Designing a minibinder for prolactin-induced protein

The surface this binder covers on prolactin-induced protein is a stretch of beta strands and neighbouring loops, where aromatic side chains lie among charged ones. The binder is a 76-residue miniprotein. Its structures and outcomes here are all computer predictions, untested in the lab.

Target sequence: MRALQLLFKTSPAALLLGLFLTLWTLPTQGQTQNVISITLRVERVGNSDDYIVTLTVTSHAPVYLVVKATLEGSDDVNFPYGNFVYTACLCPNCSKNFFWDIQGPANGILIGKAEVVSEENICPSDVEISTPVYKVCSKREIVVT

Starting binder sequence: SVKVRIIIRGKISQRELHRIIRKIYEKLPGAKIKDTDLEDDAIINAVVEGMSKSEIRSILERLLSQENYEIEIQVN

The two are predicted to dock like this:
Amino acid sequence: MRALQLLFKTSPAALLLGLFLTLWTLPTQGQTQNVISITLRVERVGNSDDYIVTLTVTSHAPVYLVVKATLEGSDDVNFPYGNFVYTACLCPNCSKNFFWDIQGPANGILIGKAEVVSEENICPSDVEISTPVYKVCSKREIVVT
Amino acid sequence: SVKVRIIIRGKISQRELHRIIRKIYEKLPGAKIKDTDLEDDAIINAVVEGMSKSEIRSILERLLSQENYEIEIQVN
């Protein structure tokens, strides 16, 4: 560290700038952390072959997101009340639940998906919305039991 | 086909929105819900086949008048 001490005597601002520049030139390690996370669960209604599917989408972003939530079912899964595509505003560090009604035998396969999209007029006009540079999507598969 | 837009004013939970969607399907079997928007207001966009505008409006007004939400119904 003797060379750094000599530089400190003559140019302390240059040392600080050098340290800041090296921090800024560190490899981008992935601010691509999970921006959203999801859970998918299925609950039987009574003792029937009817089920309620819940997709929970959680934002880990410090800004608002517009999310699109979808559900896919294997061929033996029926959607008696329709297979909705949800578009919703998701506040910072919040969760939202999305629901579907399904019918099917046990062992049907469900795939829940949430995607950050750039659709307009979903969030309030006075909030800061993140427009992702890359596709942000989370996906979960479960078996109906 | 008839385009329907249902606007539910005020904050509504996603569970409550789902319950209302189920009621709509039960009374409008030809309805296909295209999308829903959740913000301060909830918006349900649907297309209904095989029914007239006046029939659809009448059914929706009776069905949704029982709800404790301010609801606007647009039938095109």
């Amino acid at each position: 560290m003797r060379a750094l001490q000599l530089l400190f005597k003559t140019s302390p601002a240059a040392l600080l700038l050098g340290l800041f520049l090296t921090l800024w030139t560190l490899p981008t390690q992935g601010q691509t952390q999970n921006v959203i996370s999801i859970t998918l669960r299925v609950e039987r209604v009574g003792n029937s072959d009817d089920y309620i599917v819940t997709l929970t989408v959680t934002s880990h972003a410090p800004v608002y997101l517009v999310v699109k939530a979808t559900l896919e079912g294997s061929d033996d899964v029926n959607f008696p009340y329709g297979n909705f595509v949800y578009t919703a505003c998701l506040c910072p560090n919040c969760s939202k639940n999305f629901f579907w009604d399904i019918q099917g035998p046990a062992n049907g396969i469900l795939i829940g998906k949430a995607e950050v999209v750039s659709e307009e007029n979903i969030c309030p006009s006075d909030v800061e919305i993140s427009t992702p540079v890359y596709k942000v999507c989370s996906k979960r598969e479960i078996v109906v039991t | 086909s008839v385009k329907v837009r249902i606007i539910i004013r005020g904050k509504i939970s996603q569970r409550e929105l789902h319950r209302i969607i189920r009621k709509i399907y039960e009374k409008l079997p030809g309805a296909k819900i295209k999308d829903t928007d959740l913000e301060d207001d909830a918006i349900i966009n649907a297309v209904v086949e095989g029914m007239s505008k006046s029939e659809i409006r009448s059914i929706l007004e009776r069905l949704l008048s029982q709800e404790n939400y301010e609801i606007e119904i647009q039938v095109n």

Each candidate is made from the reference, the best design so far, and compared with it. Edited positions always belong to the binder. The first reference is the starting design, which has no reliable predicted placement on the target.

What happens with R to M at position 22 in the first helix, plus I to V at position 33 and D to G at position 37 in the second strand? Predicted affinity falls. Neither design settles convincingly on the target, so contacts cannot explain the loss.

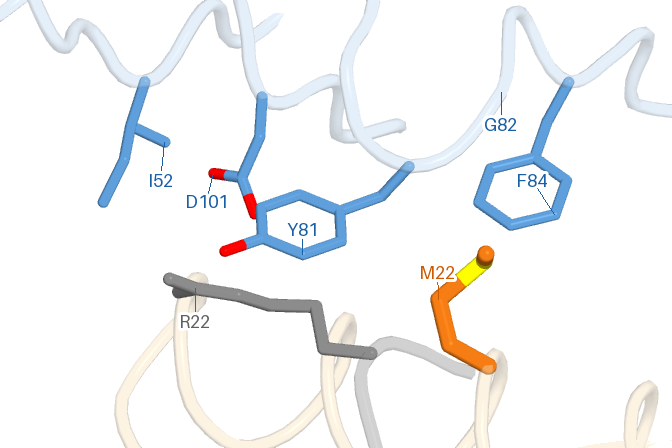
R to M at position 22 near target Y81, F84 and D101, with the old side chain gray, the new one orange and target residues blue. Throughout, dashed lines are the polar contacts of just the one model drawn; some don't hold up in repeat predictions, and the text doesn't count them.

How does Y to V at position 25, in the first helix, fare? The modelled interaction gets weaker. Placement remains uncertain, so any reason is a guess, though valine's branched side chain generally suits helices poorly.

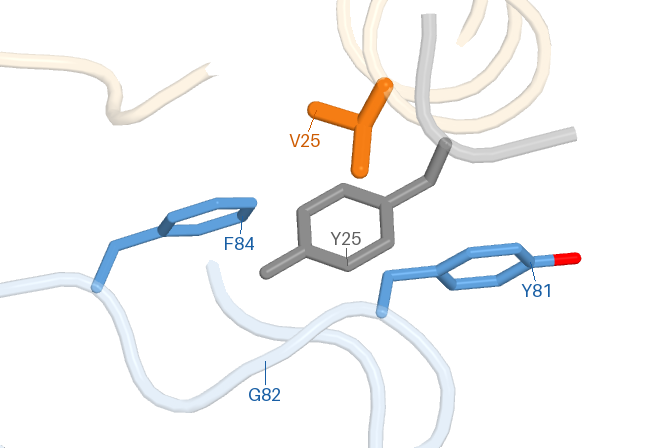
Y to V at position 25, with target Y81, G82 and F84.

What about Q to Y at position 14 in the helix, T to A at position 36 in the strand and E to L at position 39 in the following loop? Together they are predicted to destabilize the complex. The more hydrophobic side chains bring no dependable interface, and no single edit can be blamed.

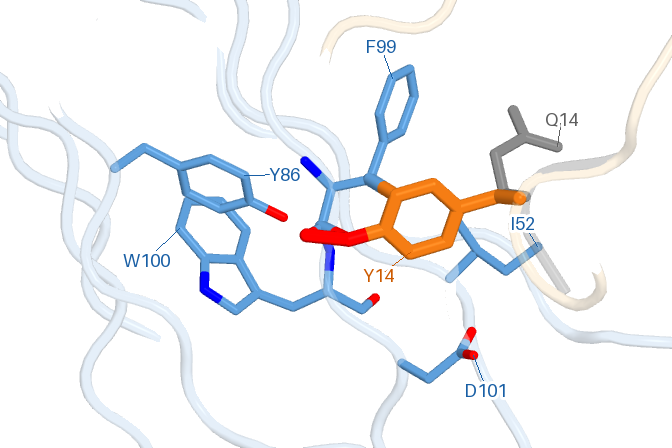
Q to Y at position 14 near target Y86, F99 and D101, with the old binder laid onto the new pose.

Does R to L at position 22 make a difference alone? Predicted affinity drops. Leucine replaces a positive charge with hydrocarbon, but there are still no trustworthy contacts to interpret. The starting design remains the reference.

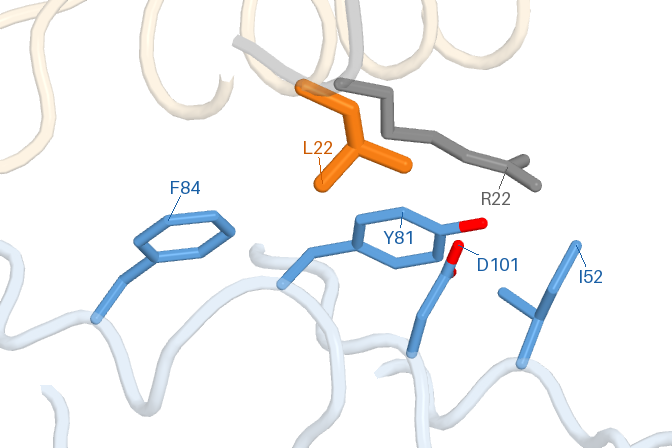
R to L at position 22, with target Y81, F84 and D101.

What follows from D to L at position 35, in the second strand? Predicted affinity rises sharply, and this candidate becomes the reference. The binder now has a well-defined position, with L35 making backbone hydrogen bonds to target V85 and T87 and resting against target Y86. Aspartate has the same backbone groups, so the side chain probably decides the matter: leucine can lie against an aromatic ring as the strands pair, whereas burying a charge is costly.

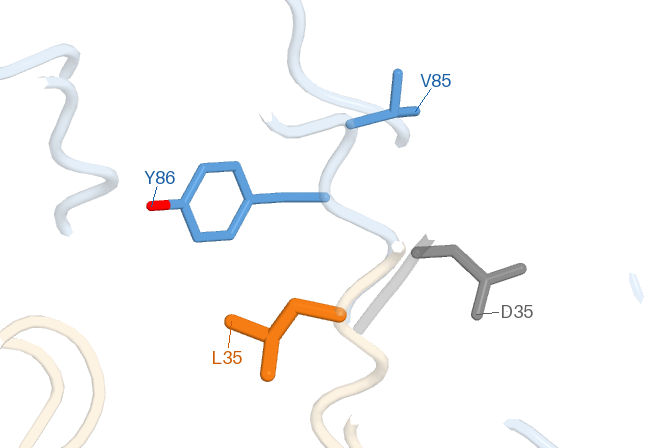
D to L at position 35, with target V85 and Y86.

With L35 in place, what do R to Y at position 15, R to K at position 22 and D to K at position 37 do? Binder R15 touches target F99, and R22 touches target Y81 and forms a salt bridge with D101. Binder D37 has backbone bonds to target T87 and C89, contact with A88 and a salt bridge to K96.

The modelled interaction weakens. K22 keeps arginine's contacts and binder H18 gains target F84 and Y86, but Y15 and K37 only graze their partners, and binder E39 leaves target P124. Lysine facing target K96 may loosen the strand pairing through repulsion, though that edit is not isolated.

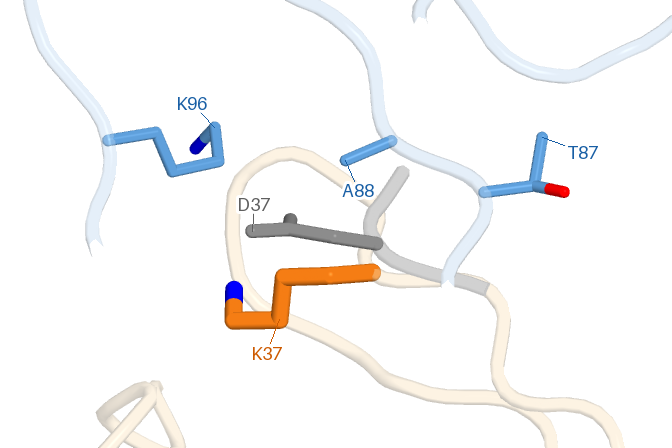
D to K at position 37, with target T87, A88 and K96.

And D to S at position 37, which removes the charge paired with target K96? Predicted affinity is about the same, and the reference stays. Serine preserves the backbone bonds and the contact with target A88, while binder Q14 now reaches K96. The salt bridge appears dispensable while the strands remain paired.

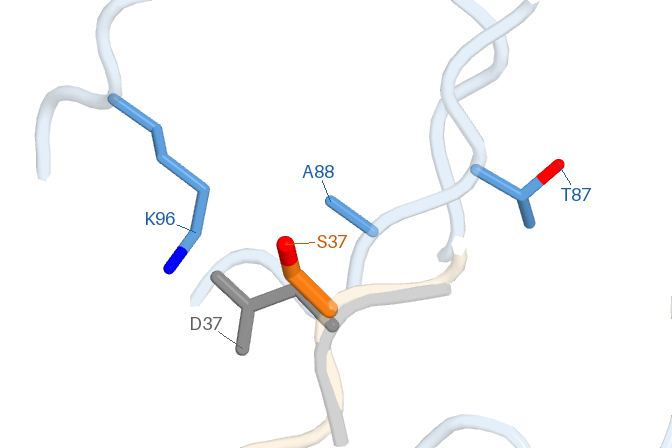
D to S at position 37, with target T87, A88 and K96.

How do I to T at position 21, Y to E at position 25 and L to V at position 38 work together? The original residues meet target F84, the loop from P80 to G82, and I122, respectively. The combination is predicted to destabilize the complex severely, and the binder's placement becomes uncertain again. Shrinking these side chains and making two more polar probably strips away useful nonpolar contact, but their shares cannot be separated.

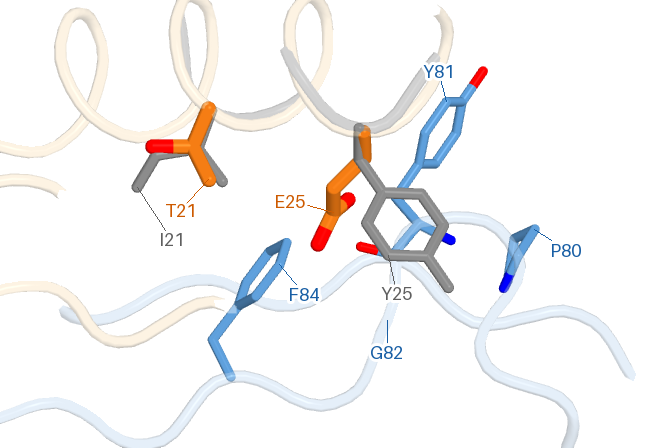
Y to E at position 25 and I to T at position 21 near target Y81 and F84, with the variant laid onto the earlier design's pose.

What comes of R to E at position 15, E to D at position 26 and I to L at position 33? Binder R15 touches target F99, E26 hydrogen bonds to and leans on target Y81, and I33 meets target F84. The modelled interaction holds roughly steady, and the edits are not kept. E15 and L33 retain their partners, while the shorter D26 scarcely reaches Y81. These positions seem tolerant, even of a charge reversal at 15, unless opposing effects cancel.

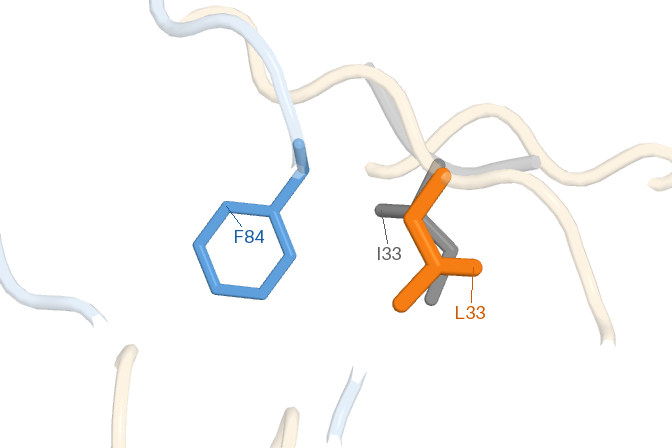
I to L at position 33, with target F84.

What if the edits are Q to L at position 14, Y to I at position 25 and K to F at position 34? Binder Q14 lies against target N97 and F99, Y25 covers the target loop around Y81, and K34 brushes target V85. Predicted affinity falls steeply, and no reliable binding arrangement survives. Losing the Y25 ring is a plausible cause, since the other candidate that lost its placement also replaces it, but either companion edit could contribute.

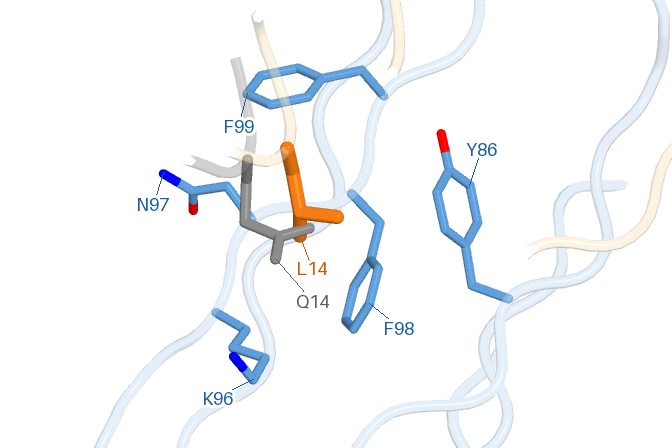
Q to L at position 14, with target K96, N97 and F99.

Where do E to Q at position 26, D to S at position 37 and D to G at position 41 lead? Binder E26 hydrogen bonds to target Y81, D37 pairs with target K96, and D41 sits in a loop without a consistent target partner.

The modelled interaction gets much stronger, and all three edits enter the reference. Q26 touches Y81 without the hydrogen bond, S37 keeps the backbone pairing, binder Q14 gains contact with K96, and G41 still has no regular partner. These contacts do not explain the gain. Serine alone was neutral, which points to the other edits or the combination, perhaps through reduced negative charge or a more flexible loop.

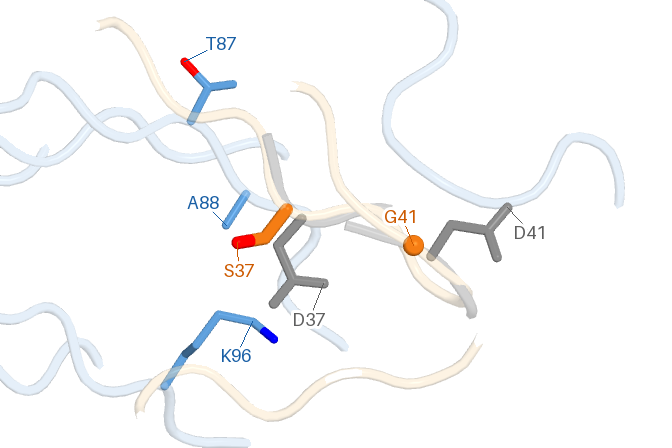
D to S at position 37 and D to G at position 41, with target T87, A88 and K96.

What does Y to H at position 25 do, where tyrosine spans target P80, Y81 and G82? It is predicted to destabilize the complex greatly. Histidine still meets Y81 and G82, but trades packing against P80 for a hydrogen bond to its backbone. This loop seems to favor a broad ring, and a new polar bond apparently cannot replace that coverage.

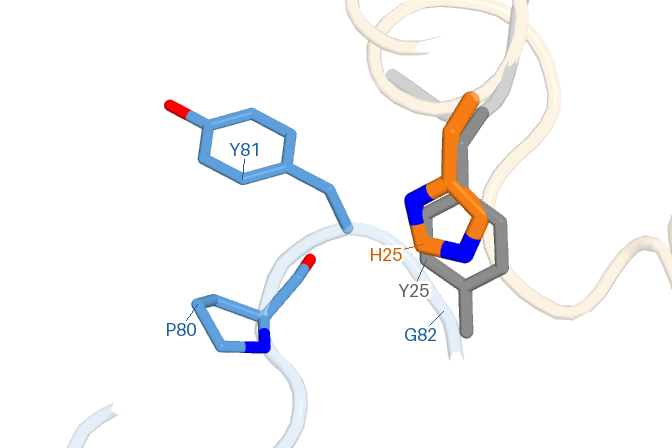
Y to H at position 25, with target P80, Y81 and G82.

How does Q to Y at position 14 fare by itself? Glutamine touches target K96 and hydrogen bonds to the backbone of N97. There is a large fall in predicted affinity. Tyrosine contacts target K96 and F99 but loses the hydrogen bond. A bulky, rigid ring may fit beside this strand less well than a slim, flexible amide.

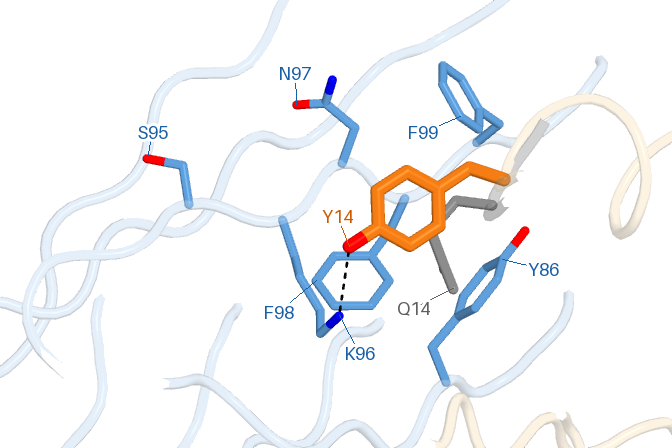
Q to Y at position 14, with target K96, N97 and F99.

What is the effect of H to Q at position 18, K to R at position 34 and E to D at position 39? Binder H18, in the helix, touches target F99 and hydrogen bonds to D101, while K34 skims target V85 and E39 meets target P124.

The modelled interaction becomes far weaker. The new residues keep those contacts, and R34 also grazes target E119. However, binder Q14 loses target K96 and N97, and binder R15 loses F99. Chemically mild edits may have shifted the start of the helix, though which is responsible is unclear.

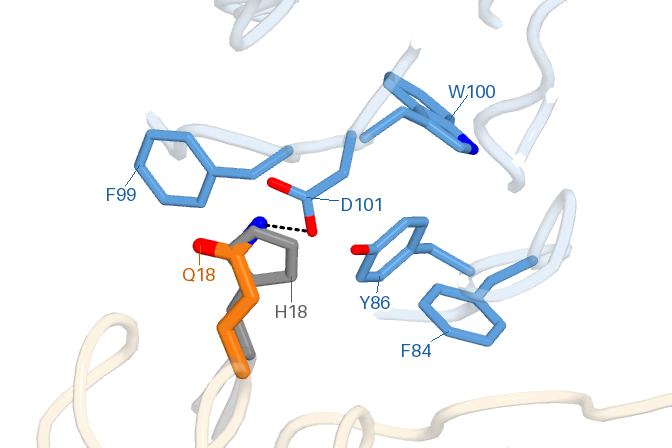
H to Q at position 18, with target F84, F99 and D101.

What about H to M at position 18 alone, replacing the ring that meets target F99 and D101? Predicted affinity drops a long way. Methionine reaches target F84 and F99 but makes no hydrogen bond to D101. Binder Q14 and R15 lose packing contacts, and S37 loses its backbone bond to target C89. A flexible nonpolar chain probably holds the binder in position less well.

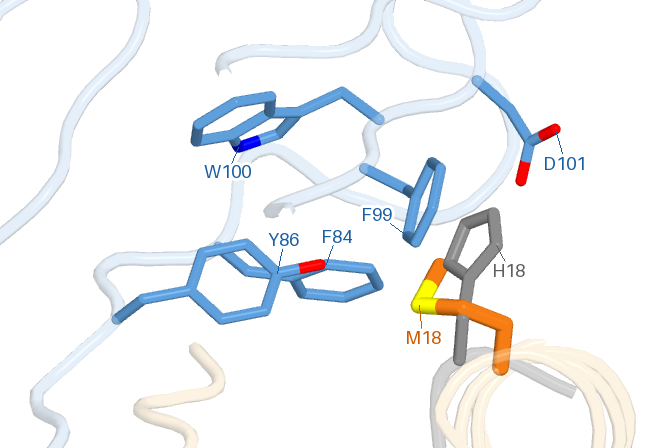
H to M at position 18, with target F84, F99 and D101.

And H to W at position 18, beside the same target F99 and D101? This edit is predicted to stabilize the complex, and it joins the reference. Tryptophan keeps the hydrogen bond to D101 while nestling among target I52, F84 and F99. Binder I21, R22 and K34 gain packing with target Y86, F84 and V85, respectively, although Q14 gives up its bond to target N97.

The likely advantage is that tryptophan offers both a wide nonpolar face and a hydrogen bond donor. Glutamine supplies the donor and methionine the nonpolar surface, while histidine has a donor on a smaller ring.

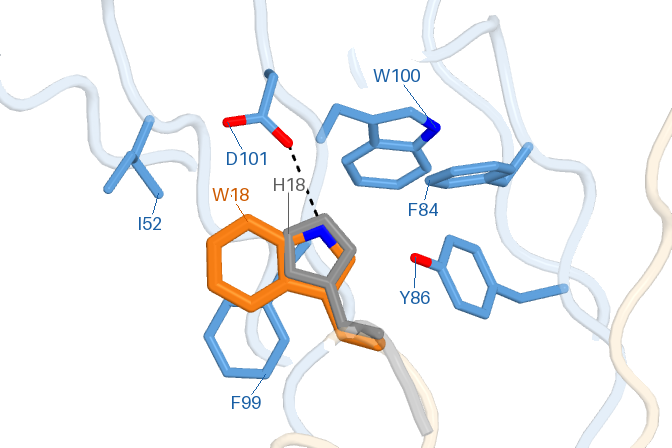
H to W at position 18, with target I52, F84, F99 and D101.

Does L to M at position 38 matter, where the binder's loop rests on target I122? Predicted affinity hardly moves, so leucine stays. Methionine makes the same contact, suggesting that either hydrophobic side chain serves. A salt bridge between binder K34 and target E119 disappears with little apparent cost.

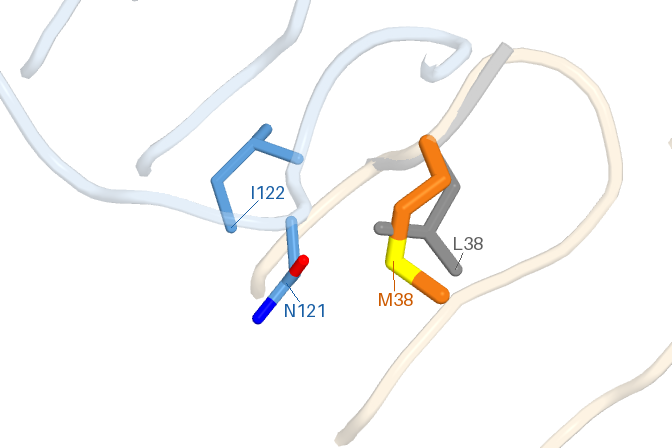
L to M at position 38, with target N121 and I122.

What happens with R to Q at position 22? Arginine lies along target Y81 and F84 and forms a salt bridge with D101. The modelled interaction gets much weaker. Glutamine touches Y81 and hydrogen bonds to D101, but loses F84 and the charge pairing. Binder W18 also loses its bond to D101, and T36 its contact with target T87. Arginine's length and charge probably help organize this whole cluster.

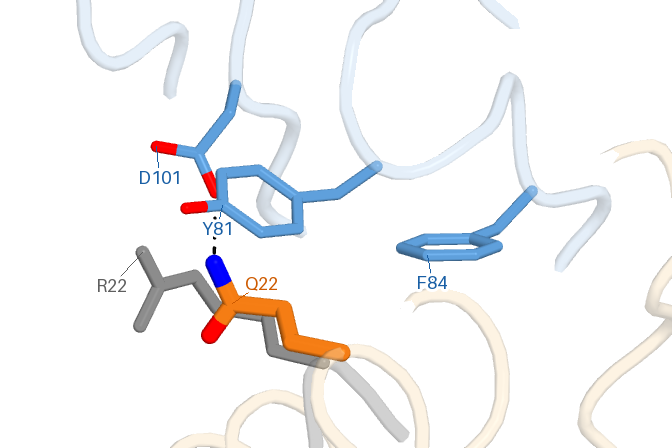
R to Q at position 22, with target Y81, F84 and D101.

The best design overall carries W18, Q26, L35, S37 and G41 in place of the starting residues. Its predicted affinity is far above that of the start, and its interface is modelled with confidence.

Final binder sequence: SVKVRIIIRGKISQRELWRIIRKIYQKLPGAKIKLTSLEDGAIINAVVEGMSKSEIRSILERLLSQENYEIEIQVN

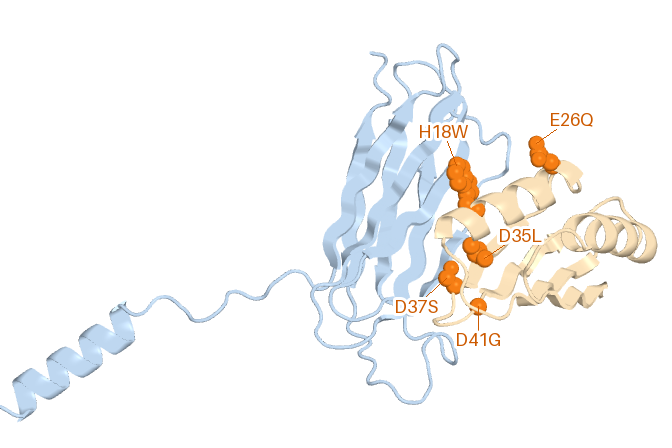
The whole final complex, with the target pale blue, the binder pale orange and the side chains that differ from the start as orange spheres.

The predictions favor a binder that grips this target with a strand and a helix. Binder positions 33, 35 and 37 pair through their backbones with target V85, T87 and C89. Leucine at 35 suits target Y86, and a small, neutral serine suffices at 37. On the helix, the preferences are tryptophan at 18 and arginine at 22, both engaging target D101 and the aromatic rings around it, and tyrosine at 25 across the target's Y81 loop. Hydrophobic residues at 21, 33 and 38 cover target F84 and I122. Q26, S37 and G41 are favored as a set.

The same predictions argue against aspartate at 35, methionine at 18, glutamine at 22, smaller side chains at 25 and tyrosine at 14, and more tentatively against lysine at 37. They favor keeping the strands paired and the target's aromatic surface covered, with a hydrogen bond donor and a positive charge facing target D101.